The target was a hydrolase from an Acidobacteriota bacterium.

Target sequence: MSELLDRGRSVLVVIDVQEKLFPAVFDHERVLRKIDLLIAAANTFEIPVVLTEQYPAGLGPTIGEIRDLLPGTRALEKTHFSCVSSPGFSEHIYGLGRNQIVLAGIETHVCVAQTALELDFQGESVFLAADATSSRRPMDFEIGLRRLGRSGIAVTTAESVVYEWLRRAGTEEFRRLRSRLKEG

Starting minibinder sequence: VLDDDDPDAEYEVIALVIHTSPDGSSVTPRTKPVRLRRRDFVLEGDFWVVKRPGGTVIKVLEFL

Structure prediction before any mutation:
């Protein structure tokens, strides 16, 4: 069963968009544009944003374009592929009081997919902004999305997420986001 | 079946998962398999439940 995203129930989790990983995924400029849109919307609606980093000592920090949108946000570091398997992650999410998890980041078929499936198995309502994800190879991306959709993950797009948080036109939030929605 | 000596023991269950909107105007119940930790269970009436911040209630129907 699918439900509409609710700005009061949502958290955005941006997975592993790191300096040494991100340039290798296909169409990464699109991915960055969509993540920028999601973060701008999350900031507009005061929706929490969680960043994760895989082994940042070796793979570098979250790219500057994302960190600049989230001053004061510290990434959760992990070595498990699934964020859920990383100590402290589930407790952090529960502490935010949010039960709709919007996922973005890389790679679609690895950390994103494993996190989505384990969050769903924990009883969360999981939404995947598919155009805000990628993999190094298009086949892994496409099959990863197909698997997640068949597993009951709500596979959607960044623009669809933002319109669900907005609910209607004519609001101040809509005016603040209009240019980014037009560019996306 | 519950291991009272290990608060981190995990159980796979069939549960009724209930997400309530912040204003209580919508309720989204789903019956599905869920993995839960021993420490999160509380007994309410005849059911083991897990209550999470934000209004999620998970009612255990069957241990797998």
């Amino acid at each position: 069963m699918s439900e509409l995203l609710d700005r009061g129930r949502s958290v955005l989790v941006v997975i592993d968009v790191q300096e040494k990983l991100f340039p290798a995924v296909f169409d990464h400029e699109r991915v960055l544009r969509k993540i920028d849109l999601l973060i701008a919307a999350a900031n507009t609606f005061e929706i929490p944003v969680v960043l994760t980093e895989q082994y940042p000592a070796g793979l570098g920090p979250t790219i500057g374009e994302i960190r600049d949108l989230l001053p004061g946000t510290r990434a959760l570091e992990k070595t498990h592929f699934s964020c859920v398997s990383s100590p402290g992650f589930s407790e952090h999410i529960y502490g935010l009081g949010r039960n709709q998890i919007v996922l973005a980041g890389i790679e679609t078929h690895v950390c994103v997919a494993q996190t989505a499936l384990e969050l769903d198995f924990q009883g969360e309502s999981v939404f995947l902004a598919a155009d805000a994800t990628s993999s190094r190879r298009p086949m892994d991306f496409e099959i990863g999305l197909r698997r997640l959709g068949r597993s009951g993950i709500a596979v959607t797009t960044a623009e669809s997420v933002v319109y669900e948080w907005l609910r209607r036109a004519g609001t101040e939030e809509f005016r603040r986001l209009r240019s980014r929605l037009k560019e996306g | 079946v519950l291991d009272d000596d290990d608060p981190d023991a995990e159980y796979e269950v069939i549960a009724l998962v209930i997400h309530t909107s912040p204003d209580g105007s919508s309720v989204t119940p789903r019956t599905k398999p869920v993995r839960l930790r021993r420490r999160d269970f509380v007994l309410e009436g005849d059911f083991w439940v897990v209550k999470r911040p934000g209004g999620t209630v998970i009612k255990v129907l069957e241990f797998l």

Every effect came from comparing predicted complexes, so structures and outcomes alike were computed, not measured.

Round 1 tried V34R/R52Q. The binder's Val34, on strand 2, lay against target Gln122, while its Arg52, on strand 4, hydrogen-bonded to target Tyr94 and the Gln122 backbone and formed a salt bridge with Glu124. Carrying both mutations, the binder was severely impaired in predicted binding compared with the starting design. It could not be placed reliably on the target. Glutamine cannot form a salt bridge, and arginine may have crowded the valine's site, so either could have been responsible.

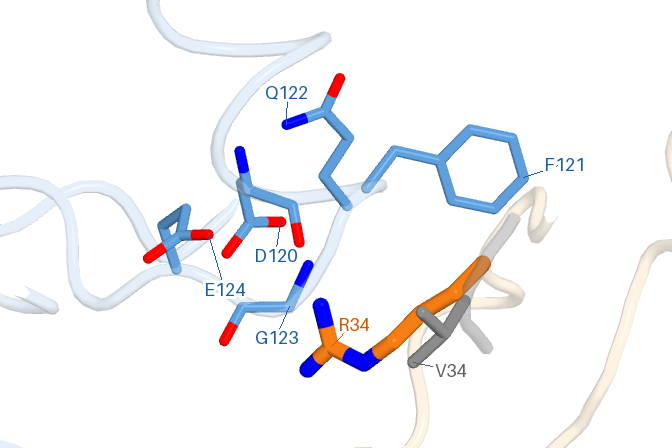
V34R overlaid on the earlier pose near target Phe121, Gln122 and Gly123, with the old side chain gray, the new one orange and target residues blue. Only one of the repeated predictions is pictured each time, with dashes for its possible hydrogen bonds; the text follows the consensus of the predictions, so the two can differ.

Round 2 combined H19S/T20V/R35P. On binder strand 1, His19 touched target Asn99 and hydrogen-bonded to the Gly123 backbone, and Thr20 grazed target Arg9. On strand 2, Arg35 had a salt bridge to target Glu118, plus packing and a backbone hydrogen bond with Phe121. Once these mutations were made, the binder was expected to grip far more loosely, and no dependable complex emerged. Proline lacks both a charge and a backbone NH, making it a plausible but unproven cause.

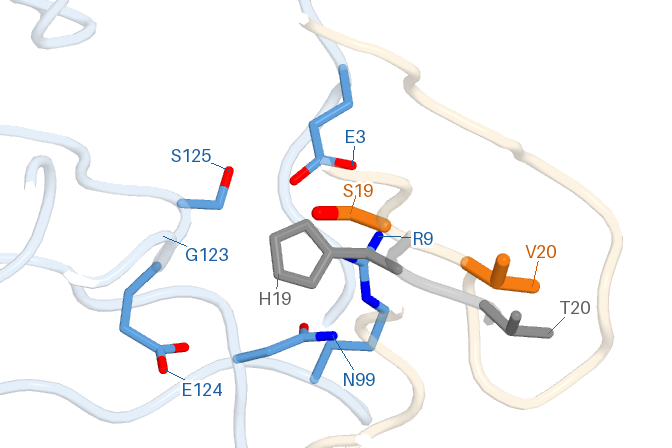
H19S and T20V near target Arg9, Asn99 and Gly123.

Round 3 tested I58S on strand 5, where isoleucine only brushed target Gln122. Honestly, the mutant looked like a wash in the predictions, and it was not kept. Serine made no lasting target contact, and a few contacts shifted elsewhere, suggesting that the isoleucine had contributed little.

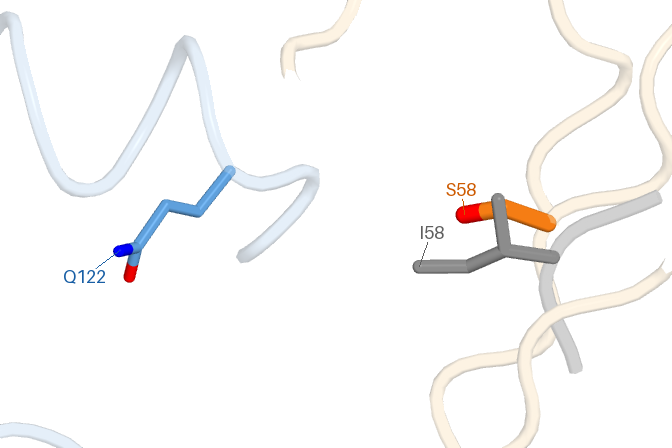
I58S beside target Gln122.

Round 4 made P29D/V34I on strand 2, where Pro29 had no consistent target partner and Val34 rested on target Gln122. Introducing the pair lowered predicted affinity. Ile34 reached target Gly123 as well, but binder His19 lost its hydrogen bond to that residue, and binder Pro22 left target Gly8 and Arg9. Either mutation might have nudged the binder out of position.

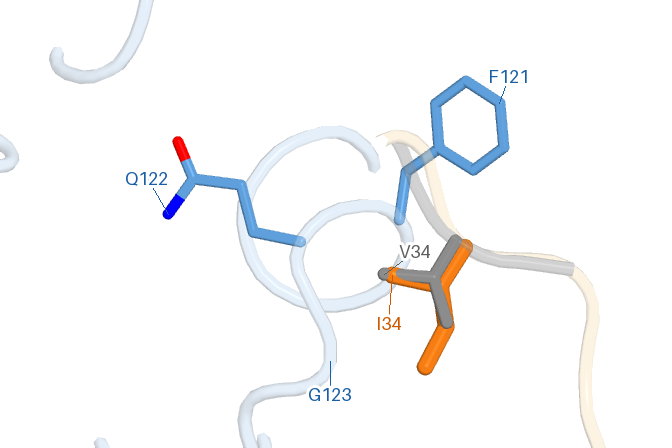
V34I near target Phe121, Gln122 and Gly123.

Round 5 brought E12F/R30H/P33K to strands 1 and 2. Binder Glu12 leaned on target Phe121, while Arg30 and Pro33 skimmed target Met1 and Phe121, respectively. Relative to the best design so far, still the original, this made a poorer predicted binder. All three new side chains packed against those same partners, but losses elsewhere, including the salt bridge from binder Arg37 to target Glu91, may have outweighed that.

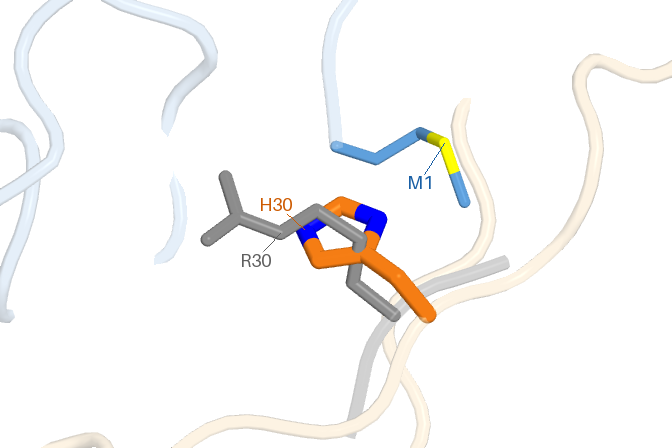
R30H beside target Met1.

Round 6 tried H19Q/G54Y. Binder His19 contacted target Asn99 and Gly123, and Gly54, in a binder loop, lay just within reach of target Gly97 and Asn99. Predicted affinity for the variant went down. Gln19 hydrogen-bonded to target Arg9, Ser125 and the Asn99 backbone, and Tyr54 settled against target Gly97. These new contacts did not explain the decline.

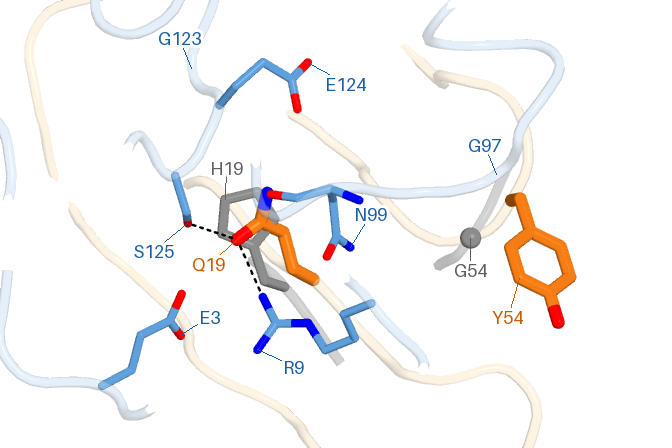
H19Q and G54Y near target Arg9, Gly97, Asn99 and Ser125.

Round 7 tested V17K on strand 1, where valine lightly touched target Gly123. Carrying this mutation, the binder was greatly impaired in predicted binding, with no trustworthy placement on the target. Valine favors strands, and a long, charged replacement may have disturbed the sheet or its fit.

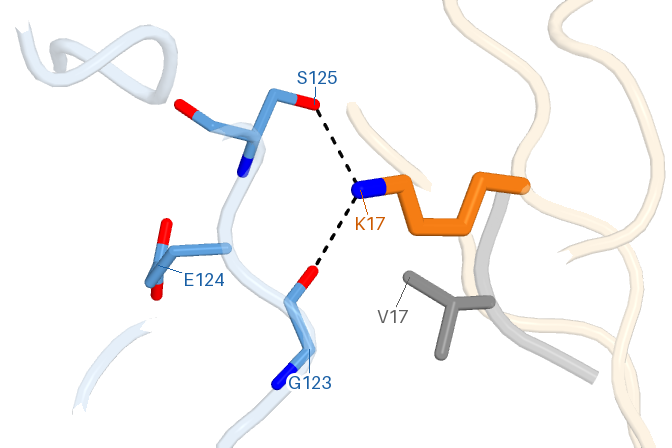
V17K near target Gly123, Glu124 and Ser125.

Round 8 made P29L/G54N. Binder Pro29 had no regular target contact, and Gly54 grazed target Gly97 and Asn99. Once both were changed, the binder was predicted to grip more tightly, and it became the best design so far. Leu29 still had no partner, but Asn54 nestled against target Tyr94, Gly97, Arg98 and Asn99, hydrogen-bonding to the Tyr94 and Arg98 backbones and to Asn99 and Glu124. A compact amide that both donates and accepts hydrogen bonds probably suited this polar patch better than glycine or tyrosine, although G54N was never tested alone.

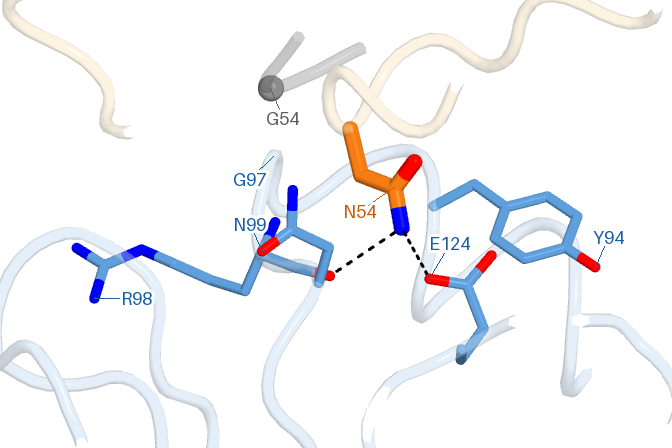
G54N among target Tyr94, Gly97, Arg98, Asn99 and Glu124.

Round 9 added R30F/I58Q to that design. Binder Arg30 had faint contact with target Met1, as did Ile58 with target Gln122 and Gly123. Frankly, the modelled mutant looked like a large step backward. No reliable complex was available to explain why, though the earlier tolerance of serine at position 58 cast some suspicion on R30F.

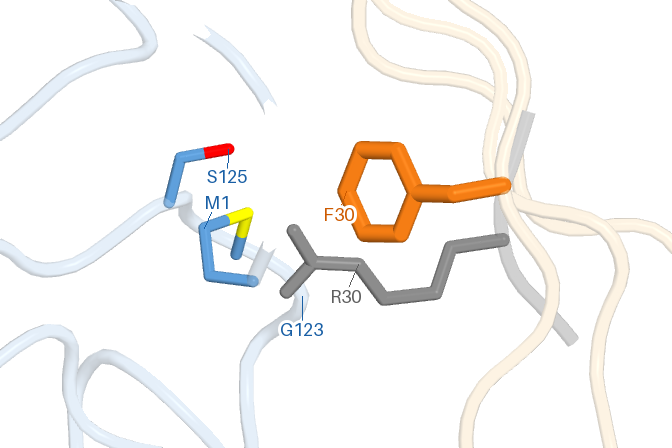
R30F near target Met1, Gly123 and Ser125.

Round 10 tried R35H/R52K. Binder Arg35 engaged target Glu118 and Phe121, and Arg52 engaged target Tyr94, Gln122 and Glu124. Introducing these mutations sharply lowered predicted affinity. Lys52 preserved the arginine's contacts, whereas His35 kept Phe121 but lost the Glu118 salt bridge. Binder Arg37 also lost its bridge to target Glu91. The shorter, mostly neutral histidine thus seemed the likelier cause.

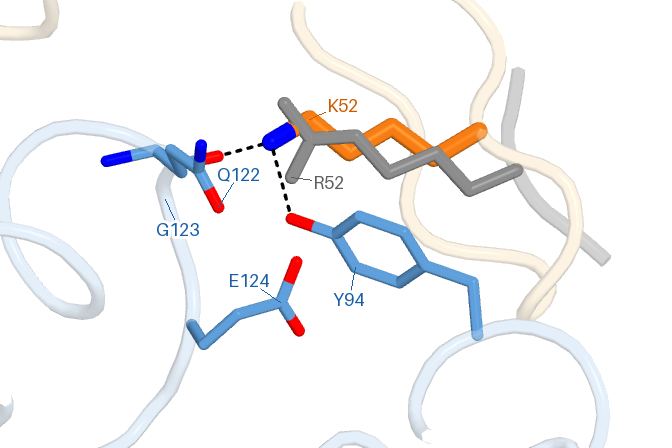
R52K near target Tyr94, Gln122 and Glu124.

Round 11 combined E12D/K32G. Binder Glu12 lay against target Phe121, and Lys32, on strand 2, held target Asp120 through a salt bridge and a hydrogen bond to its backbone. Relative to the best design so far, the pair made a much poorer predicted binder, with no convincing bound arrangement. Glycine removed the positive charge and may have loosened the strand, though the shorter acid at position 12 could also have contributed.

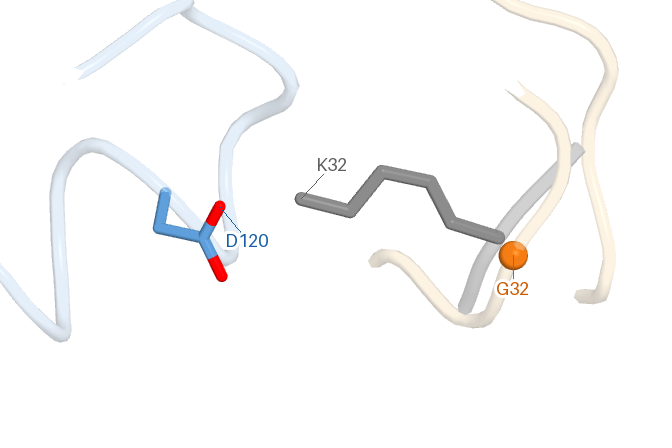
K32G overlaid on the earlier pose beside target Asp120.

Round 12 tested E12V, replacing the same glutamate against target Phe121. Predicted affinity went up, and the mutation was carried forward. Val12 kept that contact and added no others. A compact, nonpolar, strand-favoring residue probably suited the aromatic ring better than an acid did. Phenylalanine, also nonpolar, had been bulkier and was tried only alongside other mutations.

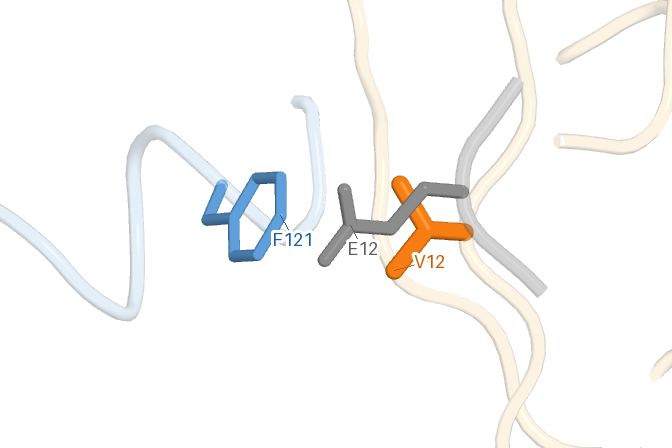
E12V beside target Phe121.

Round 13 made R52N, where arginine packed against and hydrogen-bonded to target Tyr94 and Gln122 and paired with the charge of Glu124. Carrying asparagine, the binder was heavily impaired in computed binding. Asn52 retained only the packing on Tyr94, and binder Asn54 lost its backbone hydrogen bond to that residue. The site appeared to need the length and positive charge that arginine and lysine share.

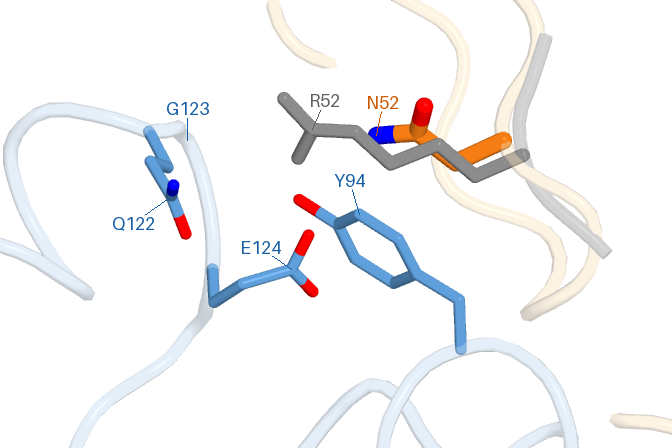
R52N near target Tyr94, Gln122 and Glu124.

Round 14 tried P22S/F41L/F47L. Pro22, in a binder loop, rested on target Gly8 and Arg9, while Phe41, in another loop, and Phe47, on strand 4, had no persistent target contact. Once all three were changed, the binder was expected to grip far more tightly, and it became the best design so far. Ser22 stayed against Gly8 and hydrogen-bonded to target Asp6 through both backbone and side chain, which proline cannot do. That plausibly drove the gain, although the leucines, still without target partners, might have helped through the fold.

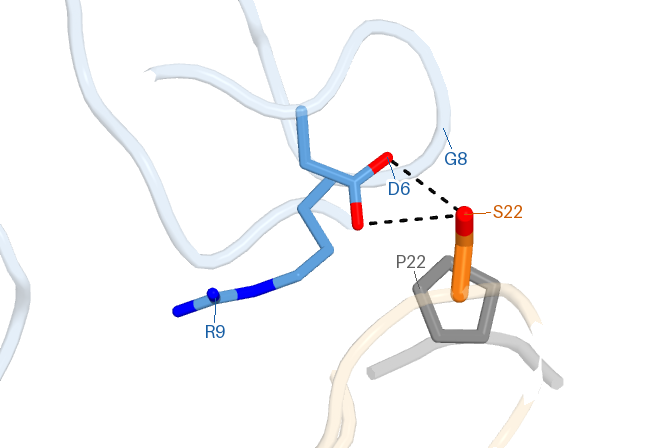
P22S near target Asp6, Gly8 and Arg9.

Round 15 tested H19K, where histidine now lay against target Arg9, Asn99 and Glu124. In all honesty, the prediction looked like a major step backward. Lys19 hydrogen-bonded to target Ser125 and the Gly123 backbone but left Arg9, while binder Val17 and Ser22 lost their packing on target Gly123 and Gly8, respectively. As with glutamine, extra hydrogen bonds apparently could not replace the fit of the ring.

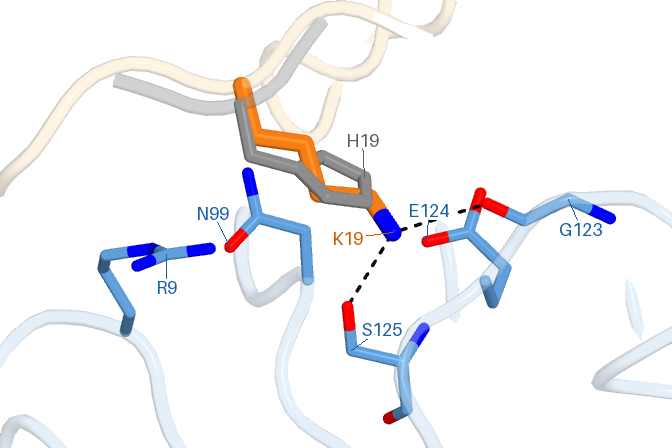
H19K near target Arg9, Asn99, Gly123, Glu124 and Ser125.

The best design overall came from round 14 and carried E12V/P22S/P29L/F41L/F47L/G54N. It was predicted to bind far better than the starting design, with a confidently modelled interface.

Final sequence: VLDDDDPDAEYVVIALVIHTSSDGSSVTLRTKPVRLRRRDLVLEGDLWVVKRPNGTVIKVLEFL

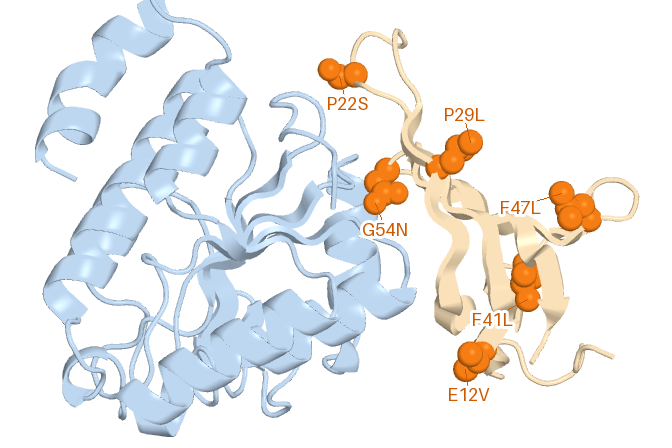
The final complex, with the target pale blue, the binder pale orange and side chains that differ from the start as orange spheres.

The predictions favored a binder that met this target's acids with long, positive side chains: Arg30 and Lys32 for target Asp120, Arg35 for Glu118, Arg37 for Glu91 and Arg52 for Glu124. Compact nonpolar binder residues supplied packing, with Val12 on target Phe121, Val17 on Gly123, Val34 on Gln122 and Pro53 on Tyr94. In the binder's loops, small polar residues appeared preferable, with Ser22 facing target Asp6 and Asn54 facing the patch around Tyr94 and Asn99. Histidine remained the favored residue at binder position 19.

The predictions argued against shortening or neutralizing the positive side chains, putting lysine at binder position 17, or trading the His19 ring for a flexible polar chain. Less certainly, since these mutations never came alone, they also argued against enlarging Val34 or placing new glycine or proline residues in strand 2.